An arginine on one of the target's helices is the landmark of this binding site, with other arginines close by and a patch of hydrophobic side chains beside it. The target is a LuxR C-terminal-related transcriptional regulator from Cohnella ginsengisoli, possibly a single domain of it, and the binder is a nanobody of 124 residues. Every statement about binding here is inferred from predicted structures, and neither the structures nor the outcomes have been measured.

Target sequence: MPSEPLTPREREVARRLVMGETNAQIGASLYMSEAAVKKHVNAMLSKYGLRNRTQLAARLLEKGAERLGH

Starting nanobody: QVQLVESGGGLVQAGDSLRLACAASGITVRIDMMGWFRQAPGKEREYIARIDGSDGRAYYADSVKGRYTISRDNAKNTAYLQMNSLKPEDTANYYCAALVTSDTSPSFVPSLYWGQGTQVTVSS

This is the structural model for those sequences.
């Protein structure tokens, strides 16, 4: 659990981050600069107590587990 | 449990078109996003297109922009990838992915599901 709930904006960023999008791709999708995306990613890292986006992606998917469709 | 089944792959000639479909079943909640990835032999998987469920906005990788169009039928939980002006370098296994999010404050739990892939082979 993060130290605070993710904001709606952070959740939109997180959805795209776990799909594997770069900050530039996320920014294009959400009509925000790459720097603004990075700010949201850093806020999420702080809320989860994590150090980088690879750790963030892994933590976000920990309970949902990547799955093959069948 | 969510299952994704891709279809529409095959062998075609350069310049041809193909339309891929990805049908999702086992869904009790809305799919947030559906996307397409591809992987050629010996290469890393490439993210090529995505469509958002909320506003239908599409994103394309530069390698396919202008040639591929993604669309979605939310009533059928199906995404489509229209591939035009195919080139031999488009040869790959094409994988569908679906993102489902359980979003109950304070919880945010995304789940990413993958299909088994459909082969597209473009001969010159």
């Amino acid at each position: 659990m993060p130290s605070e709930p993710l904001t709606p904006r952070e959740r939109e960023v997180a959805r795209r981050l776990v799909m594997g999008e770069t900050n530039a791709q996320i920014g294009a999708s959400l009509y925000m600069s790459e720097a603004a995306v990075k700010k949201h990613v850093n806020a999420m890292l702080s809320k989860y107590g994590l150090r980088n986006r690879t750790q963030l992606a892994a933590r976000l998917l920990e309970k949902g587990a990547e799955r093959l469709g069948h | 449990q969510v299952q994704l089944v891709e279809s529409g792959g095959g062998l075609v000639q350069a310049g041809d078109s193909l339309r891929l479909a990805c049908a999702a079943s086992g869904i009790t909640v809305r799919i947030d996003m559906m996307g397409w990835f591809r992987q050629a032999p010996g290469k890393e998987r490439e993210y090529i297109a995505r469509i958002d469920g909320s506003d239908g906005r599409a994103y394309y990788a530069d390698s396919v922009k202008g040639r591929y169009t993604i669309s979605r039928d939310n009533a059928k939980n199906t995404a489509y990838l229209q591939m035009n002006s195919l080139k031999p370098e488009d040869t790959a296994n094409y994988y569908c992915a679906a993102l489902v999010t359980s979003d109950t404050s304070p919880s945010f739990v995304p789940s990413l599901y993958w299909g088994q892939g459909t082969q597209v082979t473009v001969s010159s």

Numbering runs sequentially along each chain, with no antibody scheme. The landmark is the target's R15, flanked by R11 and R16. In the starting model, the binder's D32, D52 and D103 form salt bridges with these arginines, while its CDR3 loop lies across the target's L6, A14, V18, M19, L60 and L61. The binder's Y47, R50 and R57 meet a more polar edge made of the target's E21, S29 and Y31.

Each round applies one or more mutations to the template, meaning the best design so far, and compares the variant with it. Mutations are always in the binder.

## Round 1: V29Y

V29, in CDR1, has no steady contact with the target. V29Y replaces this small branched side chain with a large aromatic one.

The mutation is predicted to make the nanobody bind far worse, and the starting design remains the template. The variant has no reliable docked position, so there are no new contacts to examine. The original contacts do not explain the loss.

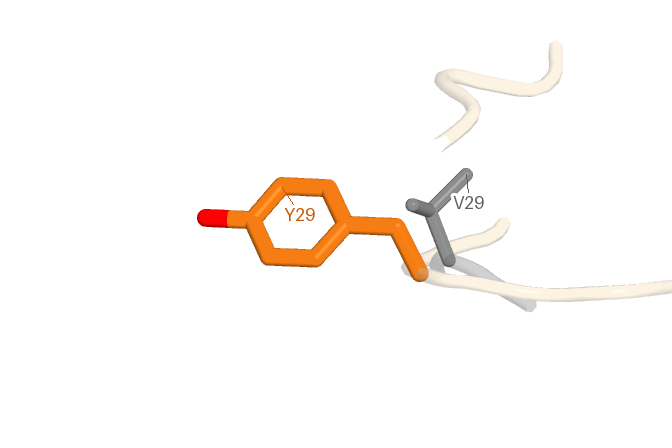
V29Y laid onto the template's pose, with no target residue near enough to draw; in the close-ups, old side chains are gray, new ones orange and target residues blue. These views use one predicted model apiece and draw its polar contacts as dashes; the discussion ignores those that don't recur across predictions.

## Round 2: D103I

D103, in CDR3, rests against the target's R11 and forms salt bridges with R11 and R15. D103I puts a hydrocarbon side chain in place of the acid.

For this variant, the predicted interface is much weaker, and no dependable pose emerges. Isoleucine cannot balance an arginine's charge or accept its hydrogen bonds, so the lost salt bridges are the likely cause. D103 stays.

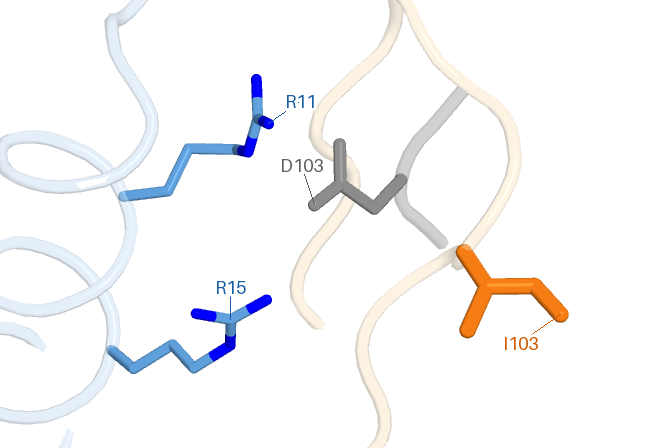
D103I with the target's R11 and R15.

## Round 3: D32L and S111R

D32, in CDR1, forms a salt bridge with the target's R15, and S111, in CDR3, lies against the target's G64. D32L removes a negative charge and S111R adds a long, positive side chain.

This binder is expected to bind far more weakly than the template, and its placement is uncertain. Both mutations make it more positive against an arginine-rich surface, and arginine may also be too large for the space beside G64. Their effects cannot be separated, and neither is kept.

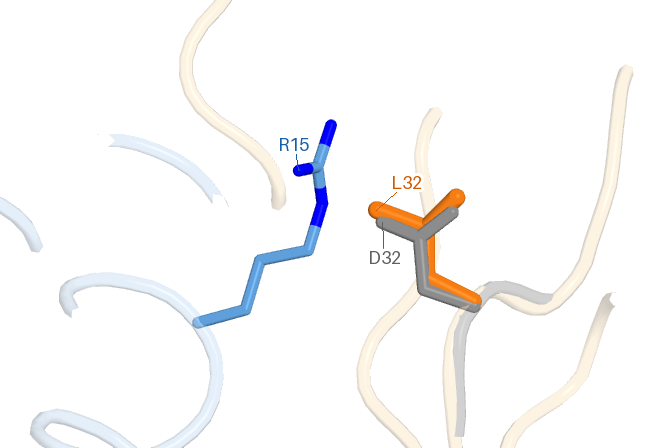
D32L laid onto the template's pose, with the target's R15.

## Round 4: P110T

P110, in CDR3, sits on the hydrophobic patch formed by the target's V18, L60 and L61. P110T replaces its ring with a small side chain bearing a hydroxyl.

The mutation sharply lowers predicted affinity and leaves no trustworthy model of the complex. A plausible reason is that threonine brings a polar group to a surface whose side chains offer it no hydrogen-bond partner. The template is unchanged.

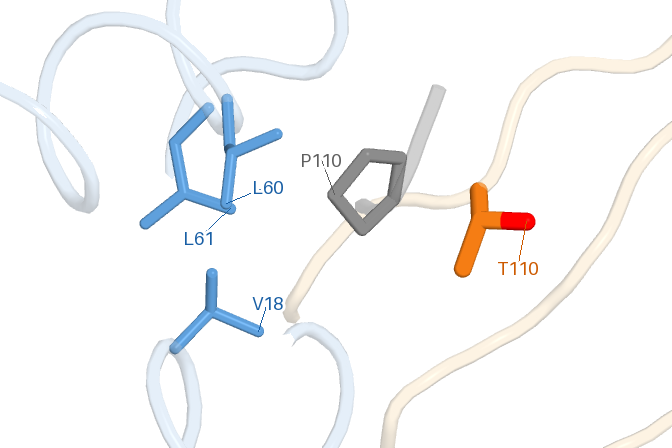
P110T laid onto the template's pose, with the target's V18, L60 and L61.

## Round 5: D52W

D52, in CDR2, forms a salt bridge with the target's R16. D52W exchanges the short acid for the bulkiest aromatic side chain.

Relative to the template, the computed association is far weaker, with no convincing pose. Tryptophan can stack against arginine in principle, but here the lost charge, the added bulk or both seem to outweigh any such benefit. D52 is retained.

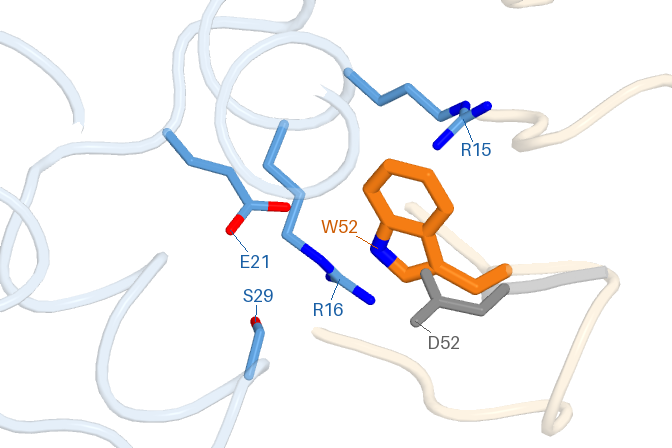
D52W with the target's R15, R16, E21 and S29.

## Round 6: P110L

The template still has P110 on the target's V18, L60 and L61. P110L substitutes a longer, flexible hydrophobic side chain.

This mutation makes the nanobody bind better in the prediction, and the variant becomes the template. L110 packs against the target's R15, V18 and L60, and its backbone hydrogen-bonds with the backbone of L60 and E62. The binder's T101 also gains a hydrogen bond to R15.

Unlike proline, leucine has a backbone NH to donate. Threonine has one too, however, so leucine's nonpolar character and fit probably matter more than that group alone.

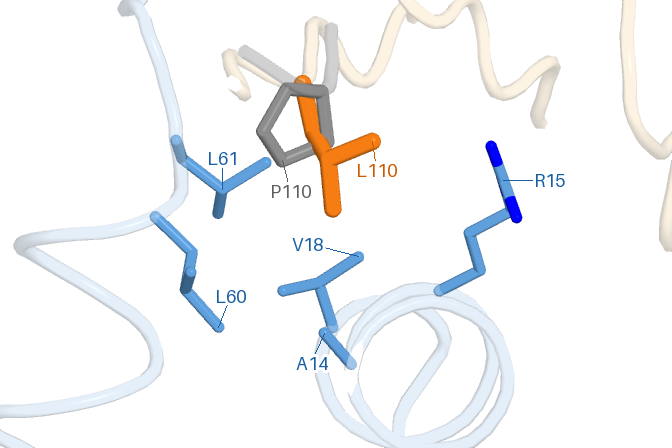
P110L with the target's A14, R15, V18, L60 and L61.

## Round 7: L112R

L112, in CDR3, makes a backbone-to-backbone hydrogen bond with the target's A65. L112R introduces a positive charge here.

For the L112R variant, the modelled interface binds about as well as before, so the template keeps its leucine. R112 hydrogen-bonds to the backbone of the target's V18, leans on L61 and forms a salt bridge with E66, while the bond to A65 is gone. The gains may only repay that loss and the cost of taking a charged group out of water.

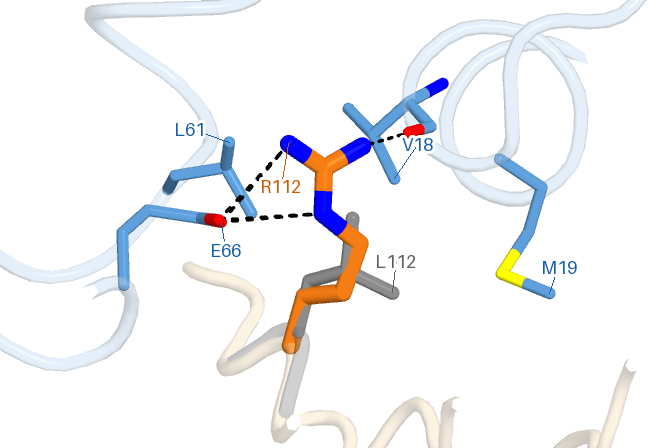
L112R with the target's V18, M19, L61 and E66.

## Round 8: Y59W

Y59, in CDR2, makes no consistent contact with the target in this template. Y59W enlarges its aromatic ring system.

The resulting binder is predicted to bind about as strongly as the template and is not adopted. W59 reaches the target's Q25, but resting a ring on a polar side chain at the edge of the site probably adds little.

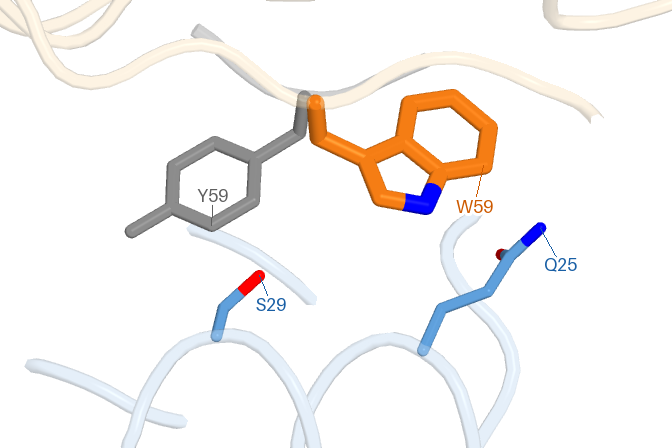
Y59W with the target's Q25 and S29.

## Round 9: D32E

In the current template, D32 lies against the target's R15, though without its earlier salt bridge. D32E keeps the charge and lengthens the side chain by one carbon.

The mutation lowers computed affinity, and D32 stays. E32 both touches R15 and forms a salt bridge with it, but the binder's T101 loses its hydrogen bond to R15 and L110 loses contact with the target's L60. The longer acid may disturb the arrangement around an arginine that several binder residues share. A new salt bridge has to be weighed against what changes nearby.

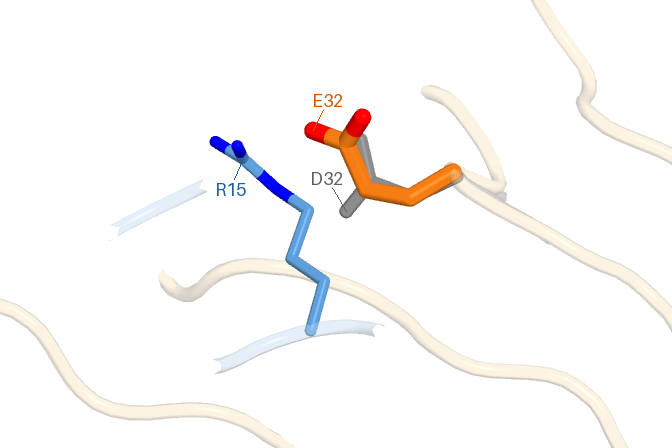
D32E with the target's R15.

## Round 10: F108M and Y113L

F108, in CDR3, nestles among the target's L6, R11, A14, R15 and L60, while Y113 only grazes the target's A65. F108M and Y113L replace both aromatic rings with nonaromatic, hydrophobic side chains.

Relative to the template, the pair weakens the predicted association, and both are dropped. M108 still meets L6, R11 and R15 but no longer A14 or L60, and L113 has no lasting contact. Methionine probably fills this space less well than a flat ring, although Y113L may share the responsibility.

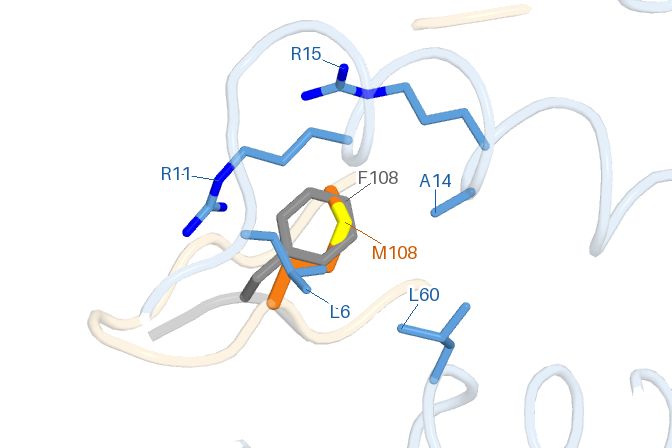
F108M with the target's L6, R11, A14, R15 and L60.

## Round 11: S105P

S105, in CDR3, just brushes the target's R11. S105P removes its hydroxyl and restricts the backbone.

The mutation makes no clear difference to predicted binding, so the template stands. P105 has no steady contact with the target. The serine apparently contributes little, and the loop seems to accommodate a proline without gaining from it.

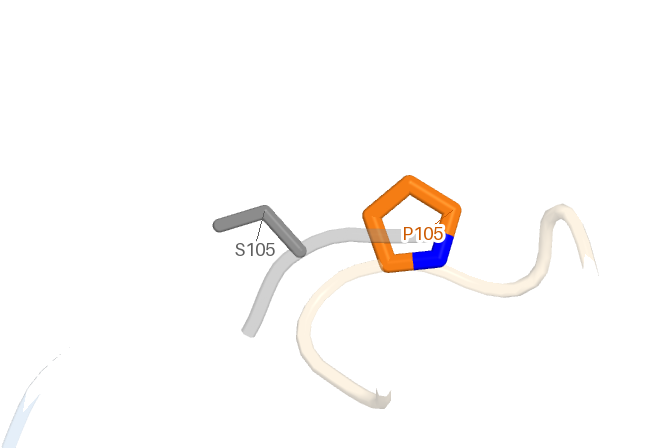
S105P with the template laid onto the variant's pose and no target residue near enough to draw.

## Round 12: L110F

L110 packs against the target's R15, V18 and L60, with backbone hydrogen bonds to L60 and E62. L110F offers the same patch a larger, rigid ring.

For this variant, the interface is expected to bind worse, and leucine is kept. F110 preserves those interactions and also reaches the target's A14. However, the binder's F108 loses contact with A14 and R15, and T101 loses its hydrogen bond to R15. The new ring appears to compete with F108 for space. Together with the proline and threonine results, this suggests that position 110 suits a hydrophobic side chain of about leucine's size.

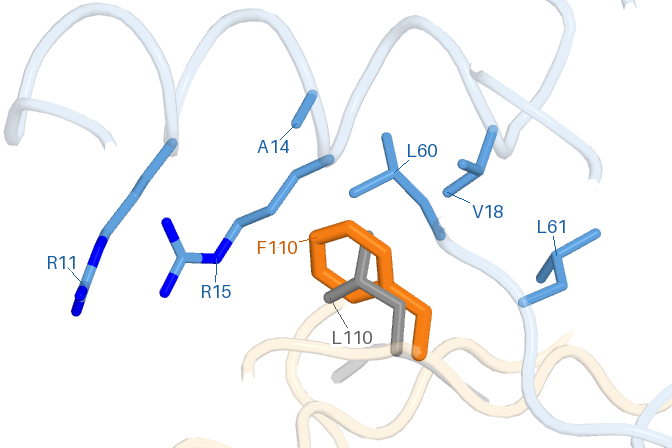
L110F with the target's R11, A14, R15, V18, L60 and L61.

## Round 13: S111A

In this template, S111 makes only glancing contact with the target's L61 and E62. S111A removes its hydroxyl and leaves a methyl group.

This binder is predicted to bind more strongly than the template and takes its place. The pose shifts, and A111 settles against the target's G64, as does the binder's V109. The backbones of the binder's P106 and S107 gain hydrogen bonds to the target's R11. In exchange, T101 loses its bond to R15, F108 leaves L60, and L110 gives up its backbone bond to L60.

Glycine leaves the surface of a helix open to close approach. A small nonpolar side chain probably lets CDR3 seat better there, with effects that spread along the loop.

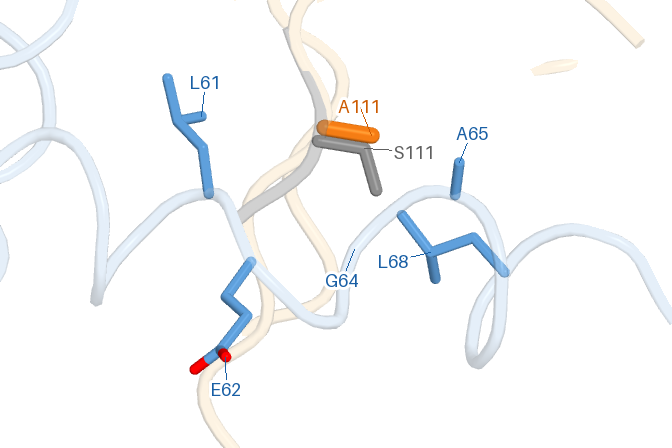
S111A with the target's L61, E62, G64, A65 and L68.

## Round 14: S105R and Y113N

S105 lightly touches the target's R11, and Y113 lightly touches its A65. S105R adds a positive charge, while Y113N swaps a ring for a small amide.

Together they greatly lower modelled affinity and are discarded. Neither new side chain holds a steady contact, and the binder's A111 comes away from the target's G64. R105 may be repelled by R11, or the tyrosine may have supported the loop's shape. The contacts alone do not account for so large a drop.

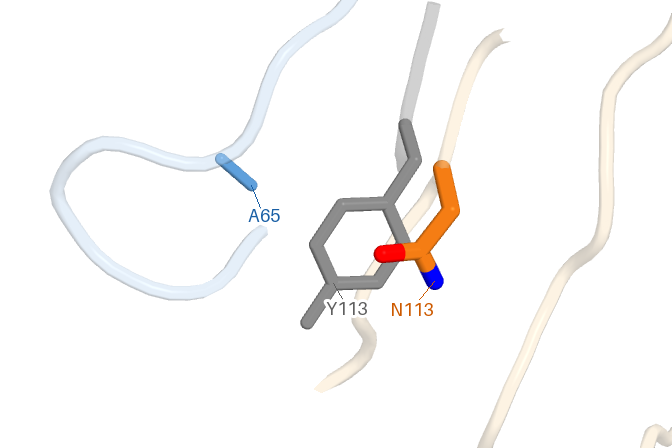
Y113N with the target's A65.

## Round 15: M33E and Y59H

M33, in CDR1, packs against the target's R15, R16 and M19, and the binder's Y59 now rests on the target's S29. M33E introduces an acid, and Y59H a smaller, more polar ring.

Relative to the template, the predicted association is much weaker, so neither is carried forward. E33 forms a salt bridge with R16 but lacks methionine's packing, and H59 touches the target's E21 and Q25. Also lost are the binder's D32 salt bridge to R15, its Y47 hydrogen bond to E21 and its P106 backbone bond to R11.

Arginines have hydrocarbon stems as well as charged tips, and position 33 may serve better by covering those stems and M19. The histidine could also contribute to the loss.

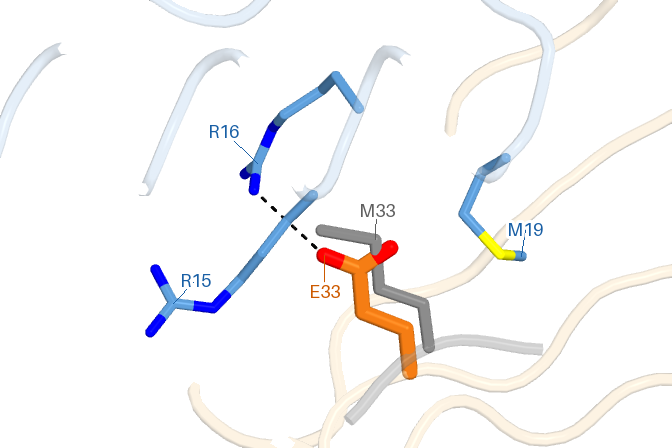
M33E with the target's R15, R16 and M19.

## Round 16: V29Y and T101V

The binder's V29 still has no steady contact, and T101, in CDR3, now only skims the target's R15. V29Y is tried again, together with T101V, which replaces a hydroxyl with a methyl group.

The pair makes the nanobody bind better by prediction, giving a new template. Y29 packs against the target's L68 and V101 against R15, while the binder's T28 hydrogen-bonds to the target's H70, including through its backbone. The binder's R50 loses contact with M19, and F108 and L110 lose contact with R15.

CDR1 seems to gain a hold on the target's C-terminal end as valine covers part of the arginine. Neither mutation can be credited alone. V29Y fared very poorly in round 1, so its effect may depend on T101V or on the CDR3 changes adopted since.

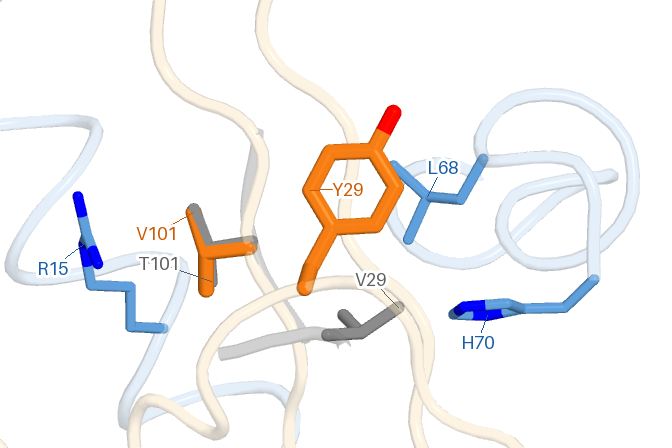
V29Y and T101V with the target's R15, L68 and H70.

## Round 17: L99H

L99, in CDR3, packs against the target's R15, V18 and M19. L99H places a polar ring among them.

For the L99H variant, predicted binding is far worse and no reliable pose is found. Burying histidine's nitrogens against V18 and M19 is probably costly, and any positive charge it carries would face R15. The leucine stays.

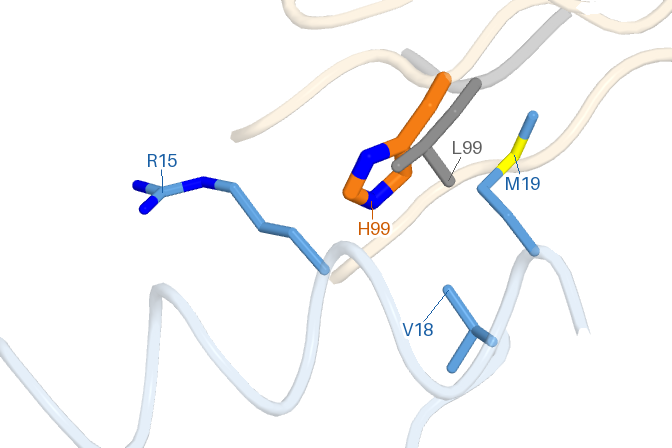
L99H with the target's R15, V18 and M19.

## Round 18: V100S and S102D

In CDR3, V100 packs against the target's L68, which S102 only grazes. V100S makes the first position smaller and polar, and S102D gives the second a negative charge.

This binder is computed to bind more weakly than the template and is set aside. Both new side chains make only faint contact with L68. The binder's D103 and L110 gain contact with R15, but its R30 comes close to that like charge. The binder's V2 and the backbone of T28 lose their contacts with H70, and Y47 leaves Q25. Reduced hydrophobic cover on L68 may loosen this end of the interface, though the two mutations are not separated.

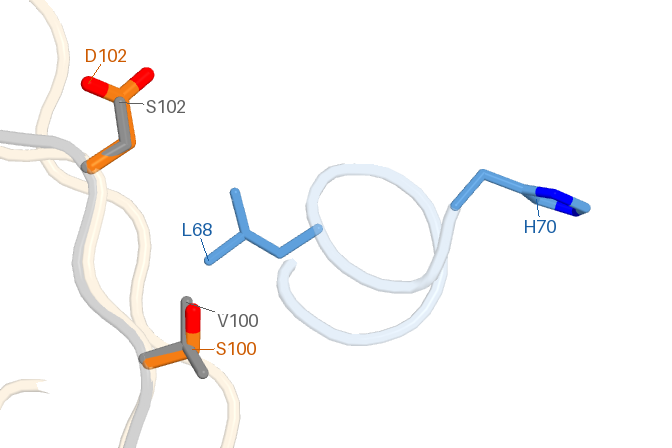
V100S and S102D with the target's L68 and H70.

## The final design

The best design is the template from round 16, carrying V29Y, T101V, P110L and S111A. It is predicted to bind far better than the starting nanobody, and its interface is modelled with confidence.

Final nanobody: QVQLVESGGGLVQAGDSLRLACAASGITYRIDMMGWFRQAPGKEREYIARIDGSDGRAYYADSVKGRYTISRDNAKNTAYLQMNSLKPEDTANYYCAALVVSDTSPSFVLALYWGQGTQVTVSS

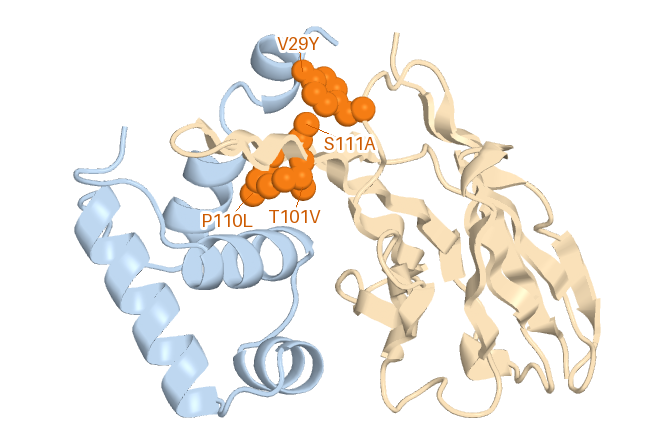
The whole final complex, with the target in pale blue, the binder in pale orange and the side chains that differ from the start as orange spheres.

## What this target wants from a binder

The predictions favor short acids facing the target's arginines: D103 for R11 and R15, and D32 for R15. D52 is also worth keeping, although its salt bridge to R16 is absent from the final model. Around these charges they favor nonpolar cover, with the binder's M33 on R16 and M19, L99 on R15, V18 and M19, and V101 on R15.

On the hydrophobic patch, fit matters more than bulk. The favored arrangement has the binder's F108 against L6, R11 and A14, L110 against A14 and V18, and a small A111 against G64. The binder's Y29 and V100 cover the target's L68, and T28 bonds to H70, though the evidence here comes from paired mutations. The binder's Y47, R50 and R57 maintain hydrogen bonds along the polar edge, but their importance is untested.

The predictions argue against removing the acids or lengthening D32, placing polar side chains at positions 99 or 110, and crowding F108 with a ring at 110. Less certainly, they discourage adding positive charge near the target's arginines. Single substitutions at positions 59, 105 and 112 bring no predicted gain, and a new contact is favored only when it outweighs those it displaces.